The starting design was an antibody Fv directed against a bacterial L-dopachrome isomerase.

Target sequence: MPFIDSKITVKMSEEKKEAIKTELGQAVSILSKPESFLMVGFDDEYCLYMGGSKLEKGAFVAVSLFGNASSEACEKMTAEICRIYEQQLGIPQDKVYVSYTGVRDWGWNGRNL

Starting design: VH: DVQLQESGPSLVKPSQTLSLTCSVTGDSVKIISLSWIRKFPGNRLEYMGYVTYHGVTDYNPSLKSRISITRDTSKNQYYLDLNSVTTEDTATYYCANIWLDYWGQGTLVTVSA VL: DIVLTQSPATLSVTPGNSVSLSCRASQSVYIFLHWYQQKSHESPRLLIKYAEERESGIPSRFRGRGRGTRFRLSINSVETEDFGMYFCQQSFEQPFTFGGGTKLEIK

Backbone model:
């Protein structure tokens, strides 16, 4: 039950959305989560400020997990997410934030887990 | 169309290191997240640990300092090393993907003087 | 570690009859409970994933139910190829763990 929600300053073509979705789907195993329940969302052309300055290229990536992942797994996932966005969209890694939230109550298919 | 096959010695002496190889073949999968599992006499299964697509490892605490899971991505091979074995390590060893949907055929390893 | 307790340890059935196998977890694993079949000299085969979702190619006579700590695998109208070992496995928390198994045998 992972959800990767990316707020991204640059415009994304449908081809780029598909490519990044595919790479994130492969990467989610780092968190011991199957891709079959993964949702990936993109908010492109998003207005972000960092340190008071508007980011030309930047991203905020929120990873929601039902249950938990180890800090080591999260660190490796952050490295992979940063690599993906740098390679695919040219976003400098120091302009990418990744956060992880373990969620206690998760609804799916008309009921909570 | 992914196939997993375990290989290695069928007999290992106590105090030695048990070393096994899992070879991954097939069209559409280049690098996978891979687990090692063993089945003891008497049908008890034990999850030993995994290595993810990105190289993150995690080991069953029961095997802590004795286990190492490594890989060679250029050969599409994955390795299990279990140090300081005893007769209690006699089992059939399997590799499988991290979600345990597909498994190798298994290889029996006997630990005996 | 999350302990999975399977019962009964052995279940004898005449082909054509229906059976139900039990798996109980020591703490909630939510829906992260899976069922495997293992016949003699074969590798485990995934039957049911996430408590209730049948794996592709698995006959509809296999049905999983449950969530939390109590799970069941039902086999309607058991066929001769169904005899063997059945294991439950949880994937909620590392290390992943397996139940002790239920042997399904001909009566």
């Amino acid at each position: 039950m992972p959800f990767i929600d990316s707020k991204i300053t640059v415009k994304m073509s449908e081809e780029k959305k598909e490519a990044i979705k595919t790479e994130l789907g492969q990467a989610v195993s780092i968190l011991s989560k199957p891709e079959s329940f993964l949702m990936v969302g993109f908010d492109d052309e998003y207005c972000l400020y960092m340190g008071g300055s508007k980011l030309e290229k930047g991203a905020f990536v929120a990873v929601s997990l039902f249950g938990n992942a180890s800090s080591e797994a999260c660190e490796k996932m952050t490295a992979e997410i940063c690599r993906i966005y740098e390679q695919q969209l040219g976003i400098p890694q120091d302009k990418v934030y990744v956060s992880y939230t373990g969620v206690r109550d998760w609804g799916w298919n008309g009921r909570n887990l | 169309d992914v196939q997993l096959q375990e290989s290695g010695p069928s007999l290992v002496k106590p105090s030695q290191t048990l070393s096994l190889t899992c070879s991954v073949t097939g069209d559409s999968v280049k690098i996978i997240s891979l687990s090692w599992i063993r089945k003891f006499p008497g049908n008890r299964l034990e999850y030993m640990g995994y290595v993810t697509y990105h190289g993150v490892t995690d080991y069953n605490p029961s095997l802590k300092s004795r286990i190492s899971i490594t890989r060679d991505t250029s050969k599409n091979q994955y390795y299990l090393d279990l140090n300081s074995v005893t007769t209690e390590d006699t089992a059939t060893y399997y590799c499988a993907n991290i979600w345990l949907d597909y498994w190798g055929q298994g290889t029996l390893v006997t630990v005996s003087a | 570690d999350i302990v999975l307790t399977q019962s009964p340890a052995t279940l004898s059935v005449t082909p054509g009859n229906s059976v139900s196998l039990s798996c109980r977890a020591s703490q909630s694993v939510y829906i992260f409970l899976h069922w495997y079949q293992q016949k003699s000299h074969e590798s485990p085969r995934l039957l049911i994933k996430y408590a209730e979702e049948r794996e592709s190619g698995i006959p509809s006579r296999f049905r999983g139910r449950g969530r939390g700590t109590r799970f069941r695998l039902s086999i309607n109208s058991v066929e001769t190829e169904d005899f063997g070992m059945y294991f439950c496995q949880q994937s909620f928390e590392q290390p992943f763990t397996f139940g002790g198994g239920t042997k399904l045998e001909i009566k």

Numbering is sequential along each chain; binder residues are marked heavy or light, and all others belong to the target. Heavy CDR-H1 and CDR-H2 lay against helical residues S29, I30, K76 and E80 and loop residue S32, while CDR-H3 covered K33 and P34. The light chain met a largely hydrophobic surface of P34, F37, F66, W108 and L113, with framework residue light R67 reaching R111 and N112. All structures and binding changes were computed, and none was measured in the laboratory.

Trial 1 combined heavy W99F and light I31M. The tryptophan had rested on K33 and P34, and the isoleucine on W108 and L113. There was reason to expect stronger binding, and both swaps entered the parent sequence, the best design so far. Heavy F99 added S32 to its contacts, and light M31 reached M1, F37 and W108, although light Y50 left P34. Flexible methionine may have fitted this hydrophobic patch better, but neither swap was tested alone.

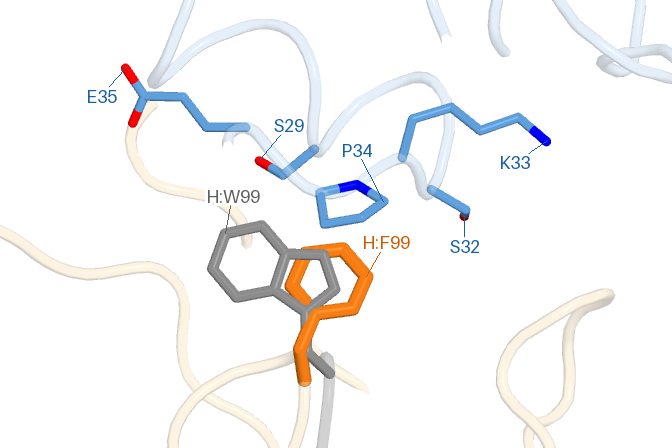
Heavy W99F beside target S29 and S32 to E35, with the old side chain gray, the new one orange and target residues blue. Throughout, dashed lines are the polar contacts of just the one model drawn; the text follows the consensus of the predictions, so the two can differ.

Trial 2 introduced light F32S, replacing a CDR-L1 ring that only grazed M1 and F66. The sequence containing it was predicted to bind far more loosely and was dropped. The complex could not be modelled with confidence, leaving the new contacts unknown. The ring may have supported the loop's shape.

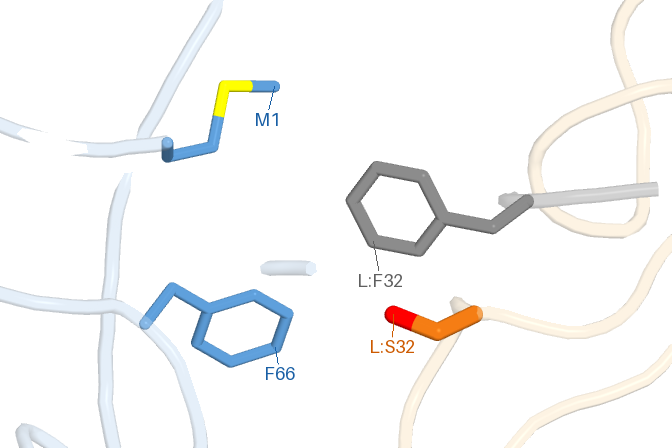
Light F32S with target M1 and F66.

Trial 3 paired heavy S33N with heavy Y50F. The serine had hydrogen-bonded to S29, and the tyrosine had skimmed S29 and S32. Against the parent sequence, the variant won on predicted affinity, and both swaps were kept. Heavy N33 bonded to the Q26 backbone, heavy F50 lightly touched S29, I30 and S32, and heavy I31 replaced heavy Y53 against Q26. The amide's longer reach, a less polar ring near I30, or both may have helped.

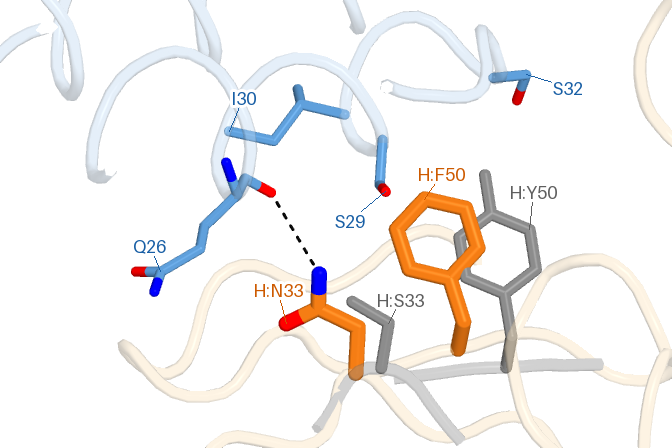
Heavy S33N and Y50F with target Q26, S29, I30 and S32.

Trial 4 combined heavy F50Y, at the ring bordering S29, I30 and S32, with light Y50L, at the ring lying on F37. With these swaps, recognition of the target was expected to deteriorate sharply, so neither was retained. Light L50 still met F37, and hydrogen bonds formed from heavy Y50 to the S29 and I30 backbones, heavy H54 to R83, and light R67 to the L113 backbone. These gains did not explain the loss, which could have come from either swap.

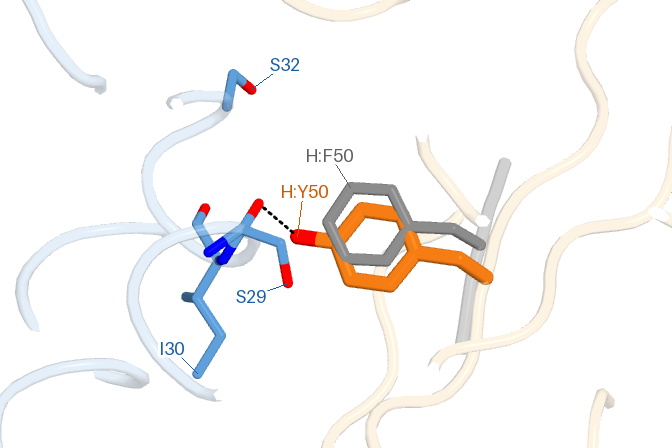
Heavy F50Y with target S29, I30 and S32.

In trial 5, light F96Q replaced a CDR-L3 ring packed against S32. There were grounds to expect weaker binding, and the parent sequence stood. The glutamine made no lasting contact, light F92 left G67, and light Q94 lost its hydrogen bond to S32. The ring probably helped position its neighbours in the loop.

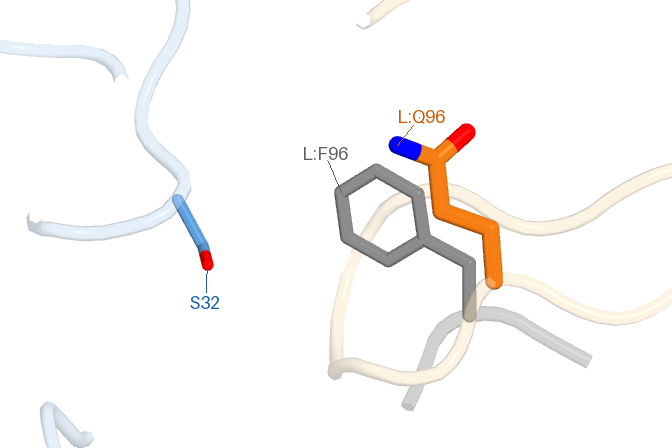
Light F96Q with target S32.

Trial 6 tested heavy H54R in CDR-H2, where histidine had made only glancing contact with Q26, E80 and R83. The sequence containing arginine was predicted to bind more tightly and became the parent sequence. Heavy R54 lay against E80 and R83, while heavy Y53 bonded to E80 and the E23 backbone and took over Q26 from heavy I31. A long cation near E80 plausibly outweighed repulsion from R83.

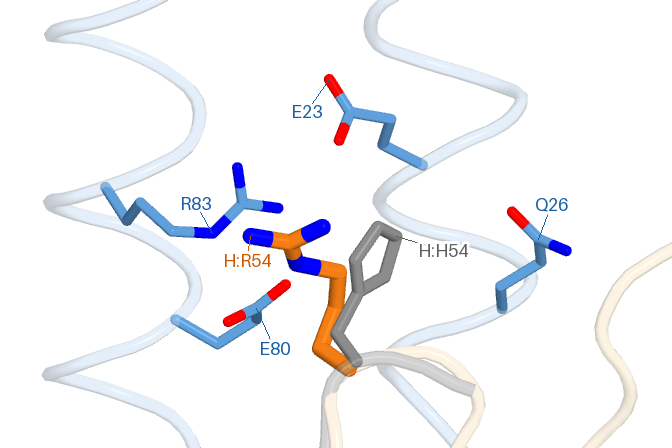
Heavy H54R with target E23, Q26, E80 and R83.

Trial 7 joined heavy F99H to light F96K. The heavy ring had covered S32, K33 and P34, and the light ring S32. Against the parent sequence, the variant lost heavily on computed affinity and was discarded. Heavy H99 merely brushed S29 and E35, light K96 found no stable partner, and light Y30 left L113. Polar replacements probably suited this loop poorly, though their separate effects were unresolved.

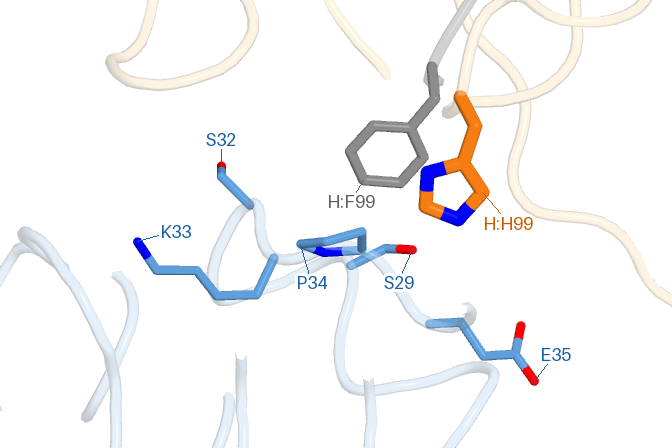
Heavy F99H with target S29 and S32 to E35.

Trial 8 made heavy F99I and light Y30S, removing one ring from S32, K33 and P34 and another from F66 and L113. Recognition was predicted to deteriorate greatly should both be made, and the parent sequence was kept. Heavy I99 held no consistent contact, light S30 retained only F66, and heavy D58 came near the like-charged E72. Lost aromatic surface at either site could have been responsible.

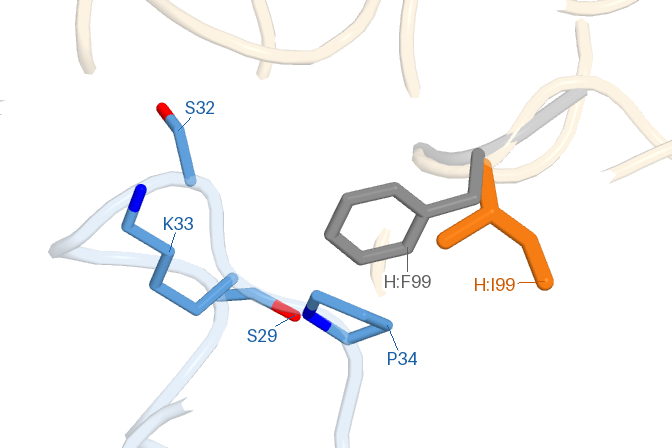
Heavy F99I with target S29, S32, K33 and P34.

Trial 9 combined heavy N33L and heavy F50H. The asparagine had bonded to S29 and the Q26 backbone, while the ring had skirted S29, I30 and S32. There was reason to expect much weaker binding, and neither swap was carried forward. Heavy L33 leaned on S29, heavy H50 bonded to S32, and heavy Y53 lost its bond to E23. Leucine's inability to replace the amide's hydrogen bonds may have mattered, as may histidine's polarity near I30.

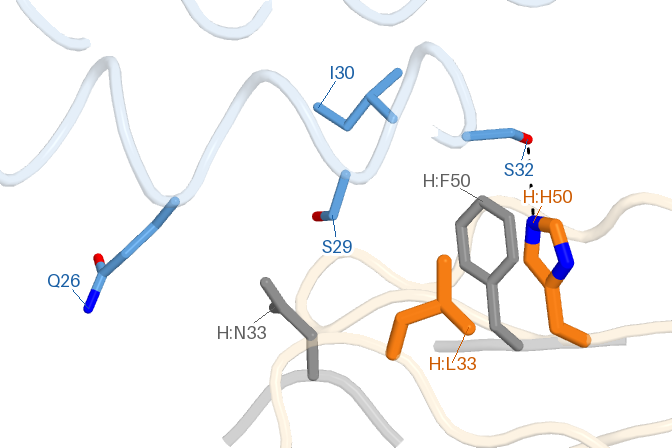
Heavy N33L and F50H with target Q26, S29, I30 and S32.

Trial 10 introduced heavy I31K in CDR-H1, where isoleucine had scarcely reached Q26. The sequence containing lysine bound more tightly in the model and was adopted. The heavy K31 backbone bonded to Q26, heavy N33 gained another bond to Q26, heavy V56 met E80, and heavy F99 met S29. Heavy Y53 gave up E23, Q26 and E80. Because lysine bonded through its backbone, the benefit likely came from a reseated loop.

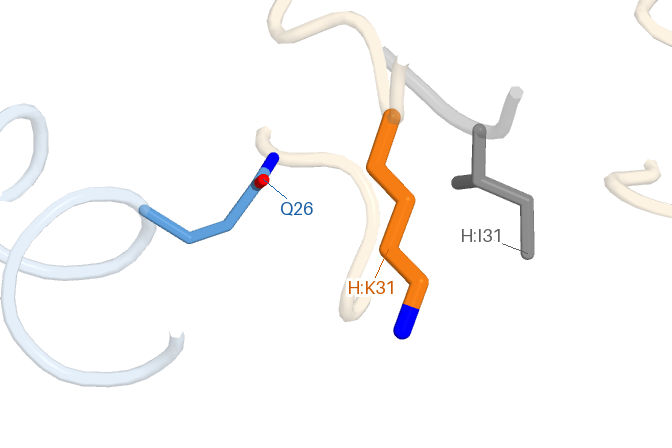
Heavy I31K with target Q26.

Trial 11 applied heavy K31Q to that lysine, whose backbone held Q26. Against the parent sequence, the variant lost on predicted affinity and was set aside. Glutamine made no persistent contact, and the contacts just gained by heavy N33, V56 and F99 disappeared. A polar side chain alone thus seemed insufficient; lysine's charge or length may have favored the loop's placement.

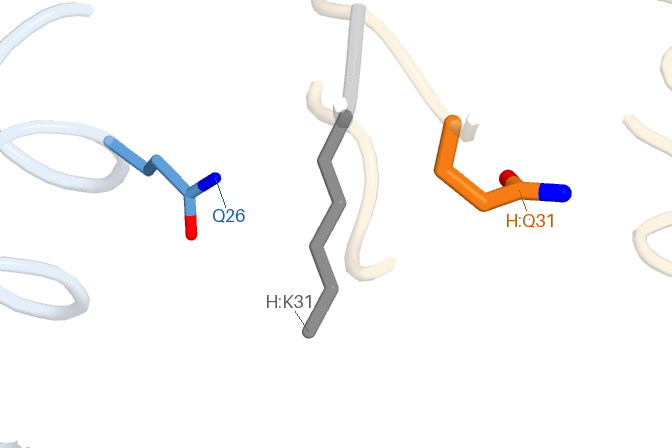
Heavy K31Q with target Q26.

In trial 12, light F92E replaced a CDR-L3 ring resting on F66 and G67. Recognition was expected to deteriorate with this swap, which was not kept. Glutamate did not engage the target, heavy N33 lost a bond to Q26, heavy F50 left I30, and light M31 left W108. A carboxylate was probably a poor match for this nonpolar surface.

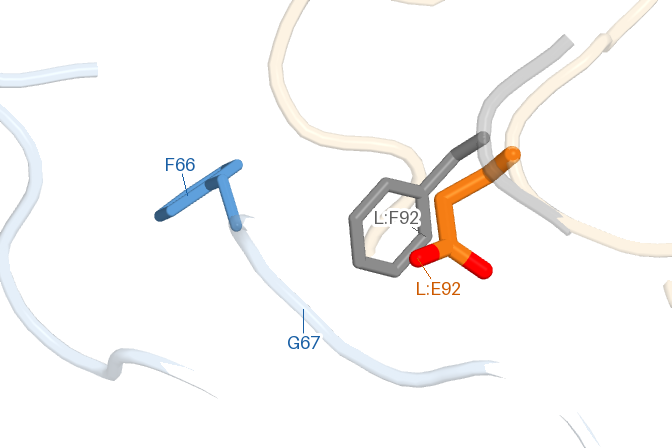
Light F92E with target F66 and G67.

Trial 13 tested heavy T52A at a CDR-H2 threonine in marginal contact with I30. There was cause to expect weaker binding, so threonine stayed. Alanine grazed S29, and heavy Y53 engaged E23, Q26 and A27, but heavy K31 and N33 lost their bonds to Q26. The branched threonine may have braced the surrounding loops.

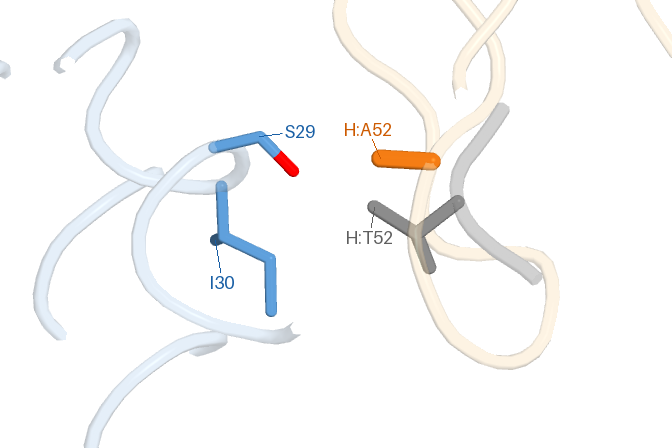
Heavy T52A with target S29 and I30.

Trial 14 made heavy F50Y alone, at a ring by then packed against I30. The sequence containing tyrosine was predicted to bind far more loosely and was rejected. Heavy Y50 only brushed S29 and I30, heavy K31 and N33 each lost a bond to Q26, and light F92 left F66. The added hydroxyl apparently hindered close seating, suggesting that this position also contributed in trials 3 and 4.

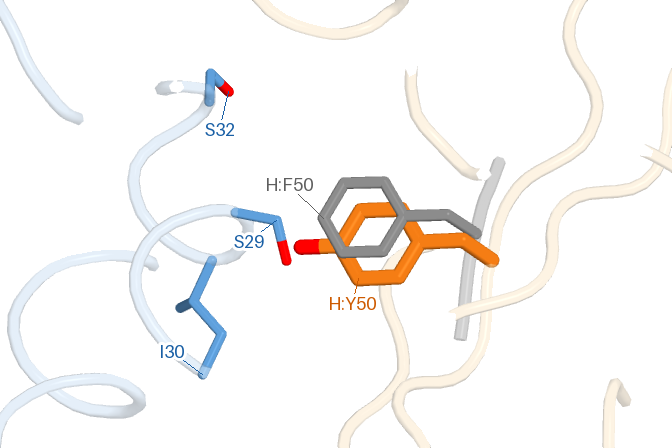
Heavy F50Y with target S29, I30 and S32.

Trial 15 paired heavy R54N with heavy T57I. The arginine had formed a salt bridge with E80 while lying against R83, and the threonine backbone had bonded to K76. Against the parent sequence, the variant lost by a wide margin on modelled affinity and was dropped. Heavy N54 hydrogen-bonded to E80, heavy I57 lost K76, and heavy K31 and N33 released Q26. Losing the salt bridge, shifting the backbone, or both could have accounted for this.

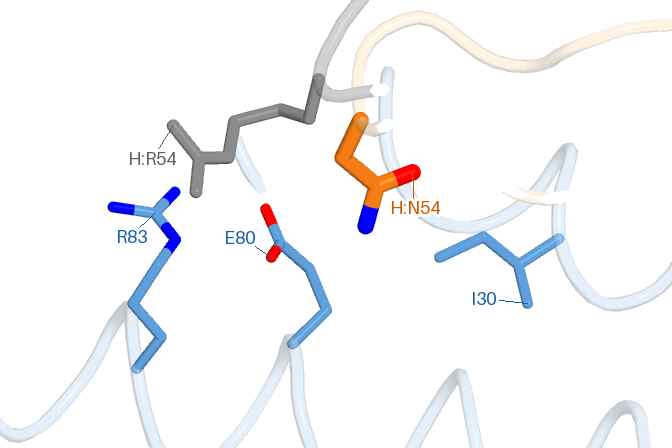
Heavy R54N with target I30, E80 and R83.

Trial 16 used heavy R54D to reverse the charge paired with E80 and adjacent to R83. Were this swap made, recognition was predicted to deteriorate, so arginine remained. Aspartate formed a salt bridge with R83 but sat close to E80, which heavy V56 no longer touched. Of the two opposite charges, E80 appeared the more useful partner.

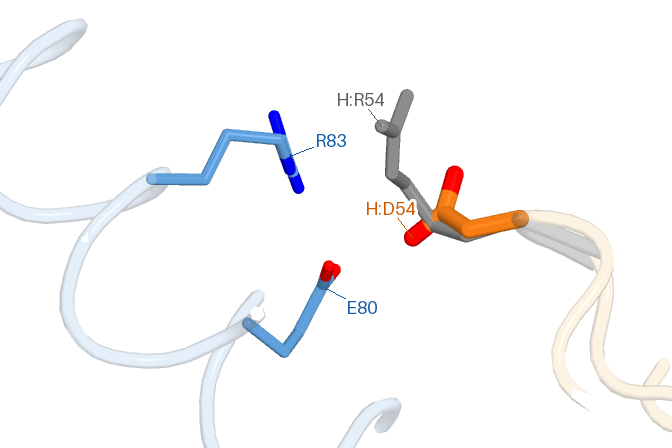
Heavy R54D with target E80 and R83.

Trial 17 introduced light F96L at the ring lying against S32. There was reason to expect much weaker binding, and the parent sequence was unchanged. Leucine kept no steady hold on the target, although heavy I98 gained contact with S29. Taken with the glutamine result, this suggested that the site needed the ring's size and shape, beyond hydrophobicity alone.

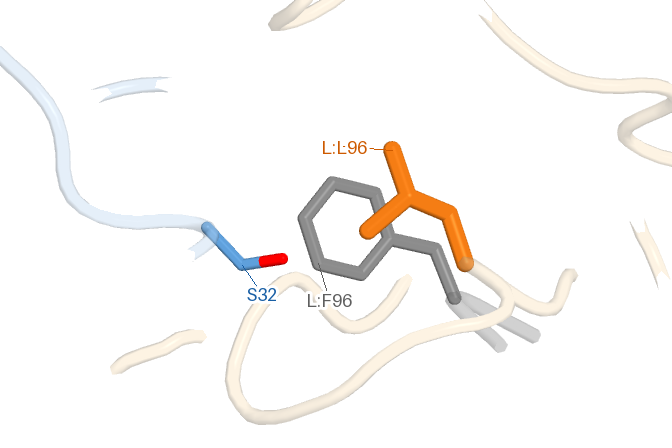
Light F96L with target S32.

The best design overall came from trial 10 and carried heavy I31K, S33N, Y50F, H54R and W99F with light I31M. It was predicted to bind far more strongly than the starting design, with a confidently modelled interface.

Final design: VH: DVQLQESGPSLVKPSQTLSLTCSVTGDSVKKINLSWIRKFPGNRLEYMGFVTYRGVTDYNPSLKSRISITRDTSKNQYYLDLNSVTTEDTATYYCANIFLDYWGQGTLVTVSA VL: DIVLTQSPATLSVTPGNSVSLSCRASQSVYMFLHWYQQKSHESPRLLIKYAEERESGIPSRFRGRGRGTRFRLSINSVETEDFGMYFCQQSFEQPFTFGGGTKLEIK

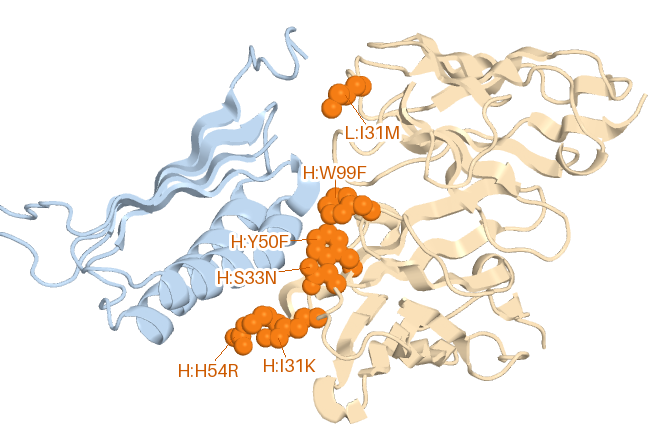
The final complex, with the target pale blue, the binder pale orange and side chains that differ from the start shown as orange spheres.

Overall, the predictions favored polar anchors on the target's helices and aromatic packing on its loops. At Q26 and S29, they favored hydrogen bonds from heavy N33, supported by lysine at heavy 31 and threonine at heavy 52. E80 was best served by arginine at heavy 54, with heavy V56 and the heavy T57 backbone engaging K76. Phenylalanine was preferred at heavy 50 against I30, heavy 99 over S32 to P34, light 96 against S32, and light 32 and 92 around F66, while light M31 covered M1, F37, W108 and L113. The evidence for heavy 33, heavy 99 and light 31 came only from paired swaps, as did that for keeping light Y30 and Y50. The predictions disfavored a hydroxyl on the heavy 50 ring, acidic residues at heavy 54 or light 92, and smaller or polar replacements for the interface phenylalanines, even where a ring's direct contact looked slight.